A tryptophan on a short helix, with arginines on either side of it in the sequence, marks this site on an AMP-forming acyl-CoA synthetase (AMP-acid ligase II) from Gordonia terrae. The binder is a nanobody, numbered sequentially rather than by an antibody scheme. Every structure and binding effect here comes from a prediction model, and none is measured.

Target sequence: MKDMIISGGENIYPREIEDVLFGMDGIADAAVVGVPSDKWGVSPVAVVVASPDSVITGDDVLAHCRAHLARFKAPVDVLFVDVLPRNAVGKVLKRELRAPFWDGRARSVN

Starting nanobody: EVQLVESGGGLVQAGGSLRLSCVASGITVEDDLLAWYRQPPGNERDWVATIADDKTIYADSVKGRFTVSRDNAKNTLYLQMNSLEPEDTATYYCWDDDDQIWGQGTLVTVSS

Here is the predicted structure of the unmutated complex.
Amino acid sequence: MKDMIISGGENIYPREIEDVLFGMDGIADAAVVGVPSDKWGVSPVAVVVASPDSVITGDDVLAHCRAHLARFKAPVDVLFVDVLPRNAVGKVLKRELRAPFWDGRARSVN
Amino acid sequence: EVQLVESGGGLVQAGGSLRLSCVASGITVEDDLLAWYRQPPGNERDWVATIADDKTIYADSVKGRFTVSRDNAKNTLYLQMNSLEPEDTATYYCWDDDDQIWGQGTLVTVSS
Repeated sequence: MKDMIISGGENIYPREIEDVLFGMDGIADAAVVGVPSDKWGVSPVAVVVASPDSVITGDDVLAHCRAHLARFKAPVDVLFVDVLPRNAVGKVLKRELRAPFWDGRARSVN
Repeated sequence: EVQLVESGGGLVQAGGSLRLSCVASGITVEDDLLAWYRQPPGNERDWVATIADDKTIYADSVKGRFTVSRDNAKNTLYLQMNSLEPEDTATYYCWDDDDQIWGQGTLVTVSS
């Protein structure tokens, strides 16, 4: 009955977002990257490759996610790219995707 | 099996120190965005610290007391906790954002 553990720490949240993205017509590829959040530490951003001839917008993607995820789990923004960078074994190079969001953050010396 | 395993939790007096470890197996966490979160008893999970490349950021409540670091050769994330307060009592979880997985958690109890 109760499974709405607060983020329980299972893989469900992160893969749940990507699974919801892959369930949307017009998306050929997708990944979720973490961006800095002063309150939450990390907030999710969807990085999406649109299918050829797709006319989906970022607002369409956000609305789709909000319809299928709890409100606070949905990505806070959507970024469209032509292709997701991957290494030789097919893993998305999320460091490359998130790097622009993390540039300029202060380096801690503690 | 792919997993993150935290350790180093325990009971400690206020003002004390603990060092938490999070060891990854089945995956490599080099270059990953890694973070520590904590869940106080009966409450929601709160962010503690994040490390991305050479950049670290901290929640205001732990700045100056906690230090996040990593050792890529050991595939391990660390959290050094100093000047612990009863309000730091929580289960501490490590998070690998790139691979989207949580560790199992390690309990830290700070007594007055």

At the outset, binder L33, T50, A52 and I57 gather around that tryptophan, target W102, while binder D53 and D98 form salt bridges with target R95 and R98. Substitutions always refer to the binder, and each variant is compared with the incumbent, the best design so far.

What does T28->M do at a CDR1 position with no steady target contact? Predicted binding is essentially unchanged. The pose shifts, but methionine finds no lasting partner either, and the starting design stays.

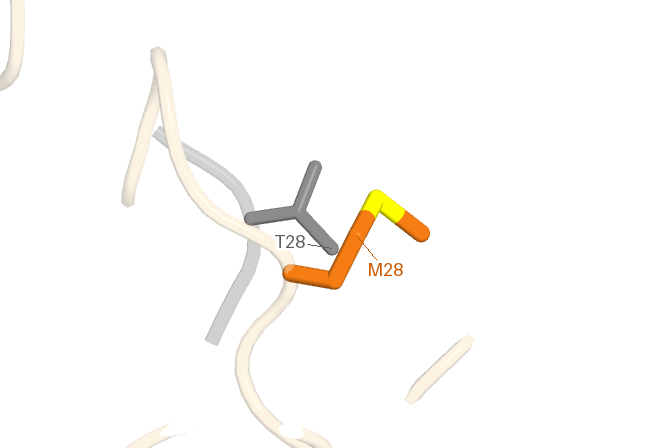
T28->M, with no target residue near enough to draw; close-ups show old side chains in gray, new ones in orange and target residues in blue. Here and below, any dashes link polar atoms that lie close in one sampled model; the text follows the consensus of the predictions, so the two can differ.

Does D53->E matter, lengthening the CDR2 acid that pairs with target R95? The variant scores level with the incumbent and is not kept. Glutamate retains the salt bridge in a shifted pose, so either length seems to serve.

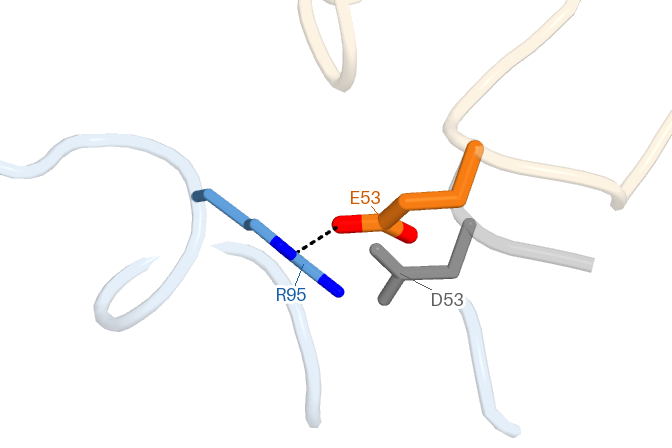
D53->E beside target R95.

How about A52->S + D53->Y + D97->F? In CDR2, A52 touches target W102 and D53 pairs with R95; in CDR3, D97 hydrogen-bonds to the backbone of target G34. The variant is predicted to bind more tightly and becomes the incumbent. In an adjusted pose, S52 adds a hydrogen bond to target R98, Y53 rests against R95, and F97 nestles among I12, P14, V33, G34 and V42. Covering that nonpolar patch with a ring plausibly helps, though the three substitutions share the credit.

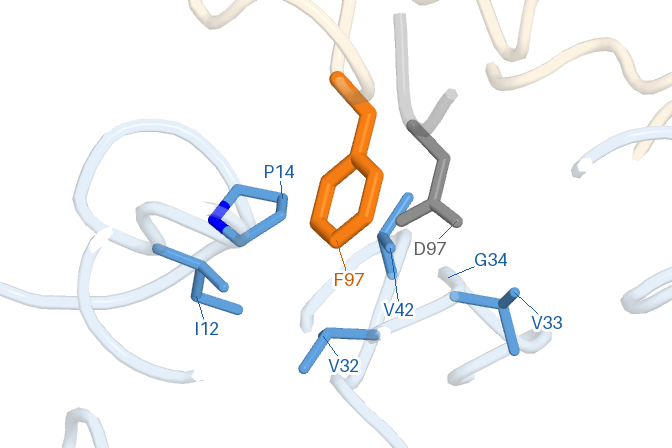
D97->F among target I12, P14, V32, V33, G34 and V42.

What follows from Y53->R, which replaces the ring lying against target R95? Predicted binding is sharply reduced. The new arginine pairs with target D103, but the pose moves and binder D31 loses its salt bridge to R95 and backbone bond to R98. A positive charge probably sits badly near R95, where acids and tyrosine are accommodated.

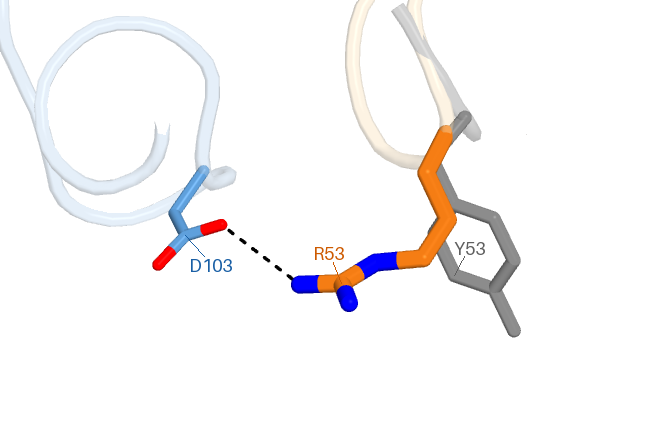
Y53->R with target D103, the old binder laid onto the new pose.

Now take S52->Y + Y53->D + Q100->L: what happens when the residues touching target R98 and W102, R95, and I12 through P14, respectively, all change? The variant scores far below the incumbent, and no reliable pose emerges. Aspartate already occupied position 53 at the start, so crowding at 52 or the lost backbone bond from Q100 to target I12 is more suspect, but neither is isolated.

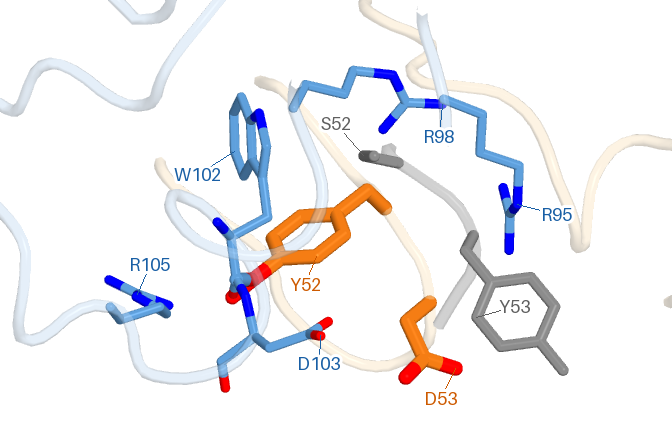
S52->Y and Y53->D near target R95, R98, W102, D103 and R105.

What of L33->R + T50->I + F97->Y? L33 in CDR1 and T50 in CDR2 both touch target V42 and W102, L33 also meets G34 and R98, and F97 covers the nonpolar patch. The set is predicted to destabilize the complex severely, leaving the binder's placement uncertain. An arginine near R98 and a hydroxyl in the patch are both plausible causes.

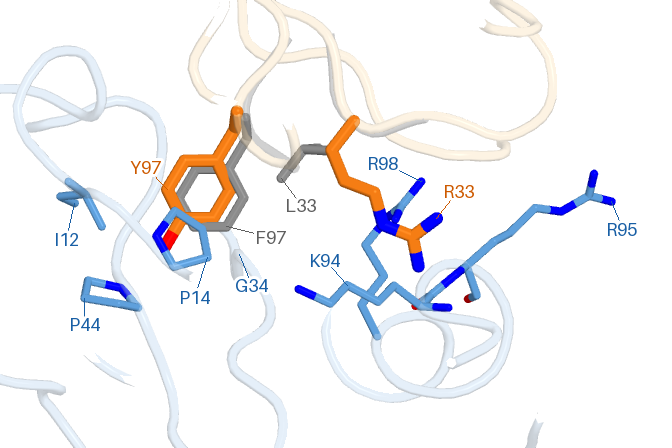
F97->Y and L33->R near target I12, P14, G34, R95 and R98, the variant laid onto the earlier pose.

How does Y53->R + T56->P + F97->Y fare, given that Y53 leans on target R95, T56 has no steady partner and F97 lies in the patch? It is predicted to bind much more weakly. The binder shifts: R53 only grazes target D103, P56 makes no steady contact, and Y97 meets I5 and R98 while hydrogen-bonding to the G34 backbone. Since Y53->R alone causes a large drop, the other two cannot be judged here.

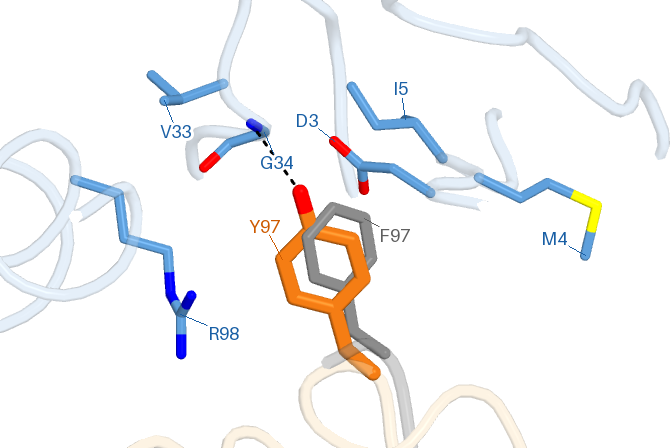
F97->Y near target M4, I5, V33, G34 and R98, the old binder laid onto the new pose.

And S52->D + I57->L + D98->Y? S52 hydrogen-bonds to target R98, I57 touches P36, G41 and W102, and D98 in CDR3 pairs with R98. Predicted binding falls steeply, with no dependable pose to inspect. Two partners of R98 change at once, and losing the salt bridge may be part of the cost.

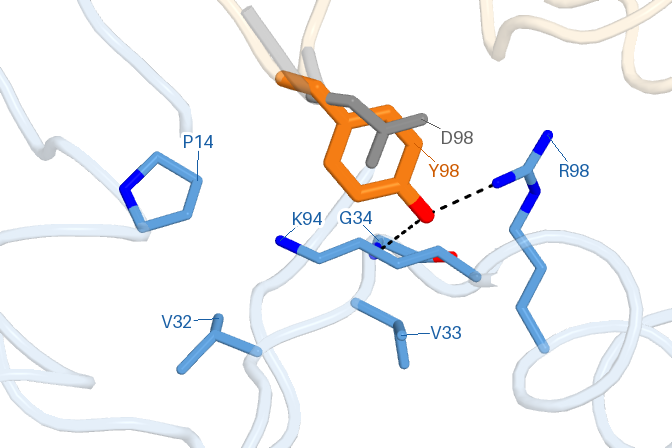
D98->Y near target P14, V32, V33, G34, K94 and R98.

What does F97->M do alone, exchanging the ring on the nonpolar patch for a flexible chain? It is predicted to diminish binding greatly. Methionine leaves the patch and touches only target I5 as the pose changes. Being hydrophobic is apparently not enough; the ring's broad, rigid shape seems to hold the binder in place.

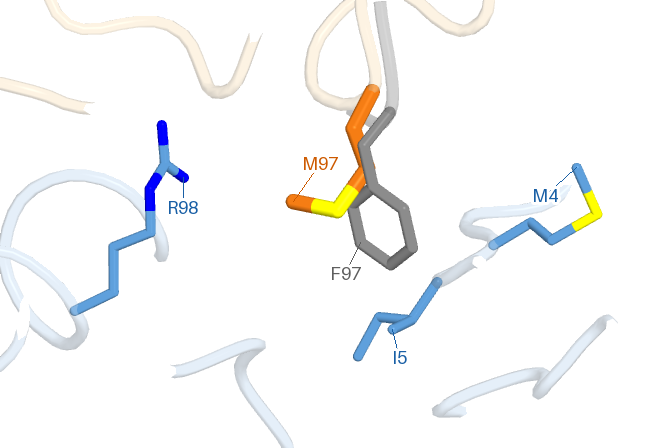
F97->M near target M4, I5 and R98, the old binder laid onto the new pose.

What about I57->D, putting a charge where isoleucine touches target P36, G41 and W102? Predicted binding is improved, and this variant becomes the incumbent. D57 still touches W102 and forms a salt bridge with target R105, while binder D54 engages R107 and the backbone of S108. Drawing in this arginine-rich loop likely outweighs the nearby like charge of target D38.

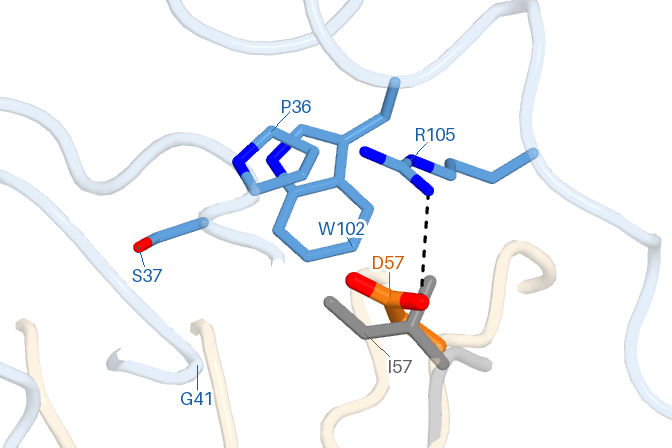
I57->D among target P36, S37, G41, W102 and R105.

Where does L33->F + S52->F + K55->V lead? L33 and S52 both contact target R98 and W102, and K55 in CDR2 lies along W102, R105 and R107. The variant scores far below the incumbent and has no trustworthy pose. Two added rings may overfill the space beside W102, although the shorter residue at 55 could also contribute.

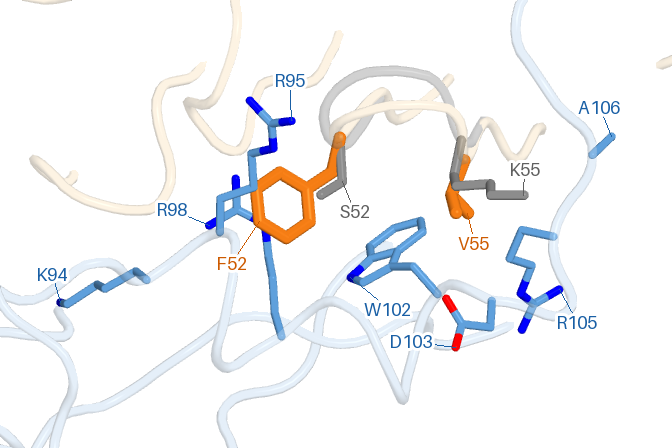
K55->V and S52->F near target R95, R98, W102, D103 and R105, the variant laid onto the earlier pose.

What happens with Y53->P + W95->F + D98->T, when Y53 touches target R95, binder W95 in CDR3 touches G9 and V42, and D98 pairs with R98? Predicted binding is heavily reduced, and the model cannot place the binder with confidence. The acid facing R98 is gone again, but proline could also distort CDR2, so the cause stays open.

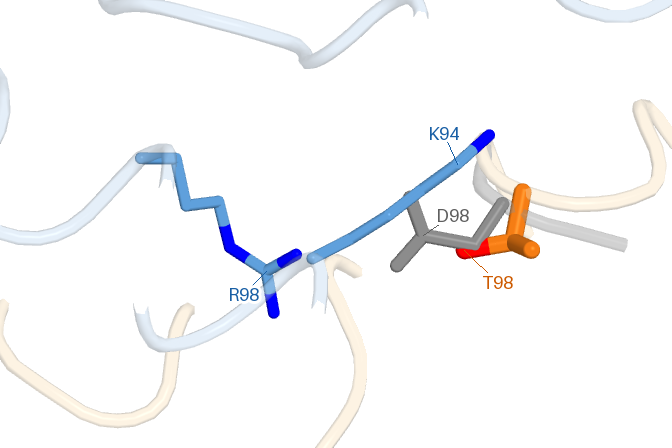
D98->T near target K94 and R98, the variant laid onto the earlier pose.

How does D54->E + D99->N + Q100->A compare? D54 holds target R107 and S108, D99 has no steady contact, and Q100 touches Y13 and P14. The combination is predicted to boost binding and is carried forward as the incumbent. E54 keeps the same partners, N99 remains free, and A100 touches only Y13. These contacts do not explain the gain, and no one substitution can claim it.

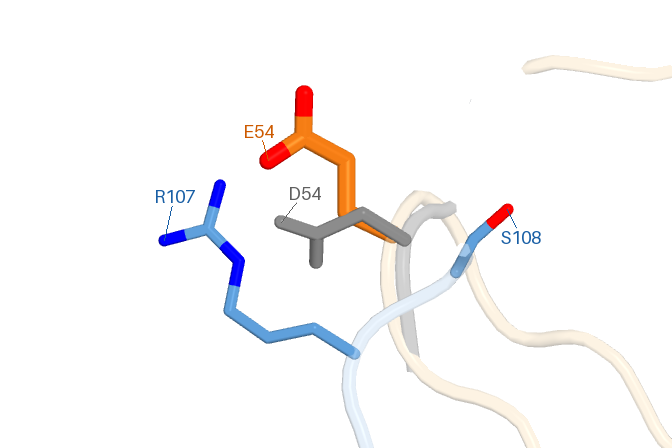
D54->E beside target R107 and S108.

Does T56->V make a difference, now that T56 hydrogen-bonds to the backbone of target A106 and touches S108? Predicted binding holds about steady, so the incumbent stays. Valine loses the side-chain hydrogen bond but keeps the backbone pairing with A106 and the S108 contact, suggesting the hydroxyl is dispensable.

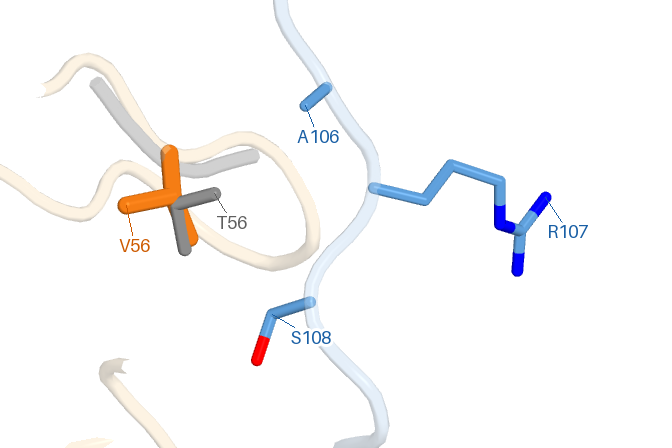
T56->V beside target A106, R107 and S108.

What comes of D32->S in CDR1, where the aspartate's link to target R98 is a backbone hydrogen bond? The variant is predicted to bind more weakly. That bond survives, yet binder E54 loses target R107 and S108. The local contacts do not account for this; the negative charge may help near so many arginines.

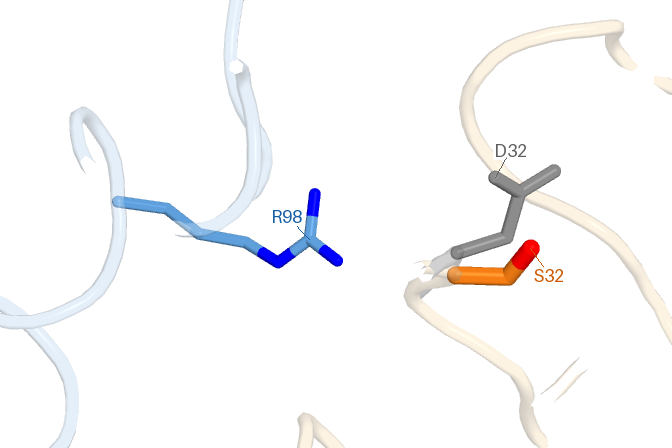
D32->S beside target R98.

And what of D31->E + L33->F + T50->I? D31 holds target R95 and R98, L33 touches G34, V42, R98 and W102, and T50 touches W102. The variant scores far below the incumbent. E31 keeps its partners, F33 additionally reaches target V35 and P36, and I50 reaches P36 and G41. But the pose shifts, breaking the bonds from binder D32 and S52 to R98 and from E54 to R107. The extra bulk may displace these polar anchors.

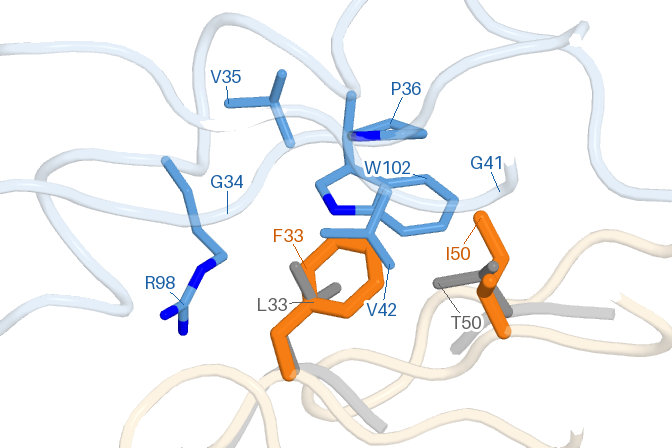
L33->F and T50->I among target G34, V35, P36, G41, V42, R98 and W102.

The best design overall therefore carries A52->S + D53->Y + D54->E + I57->D + D97->F + D99->N + Q100->A. It scores far above the start, and its interface is predicted with confidence.

Final nanobody: EVQLVESGGGLVQAGGSLRLSCVASGITVEDDLLAWYRQPPGNERDWVATISYEKTDYADSVKGRFTVSRDNAKNTLYLQMNSLEPEDTATYYCWDFDNAIWGQGTLVTVSS

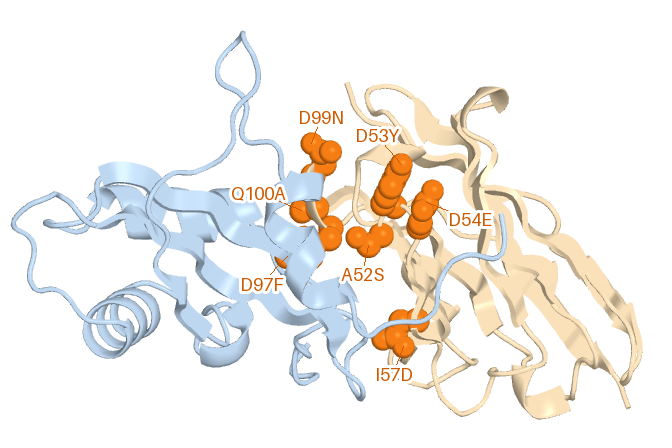
The whole final complex, with the target in pale blue, the binder in pale orange and side chains that differ from the start as orange spheres.

Against this target, the predictions favor phenylalanine at binder position 97, covering the patch around target I12, P14, V33 and V42. They favor acids around the target's arginines: binder D31 at R95, D98 at R98, D57 at R105 and E54 at R107, with D32 retained. Beside target W102, the preferred design keeps the modest side chains of binder L33, T50 and S52, while position 53 accepts tyrosine or, in the starting context, either acid. Positions 28 and 56 tolerate the changes tried.

The predictions argue against arginine at 53, methionine at 97 and serine at 32. Enlarging 33, 50 or 52 with bulky groups and removing the acid at 98 also look unfavorable, though that evidence comes only from combined substitutions.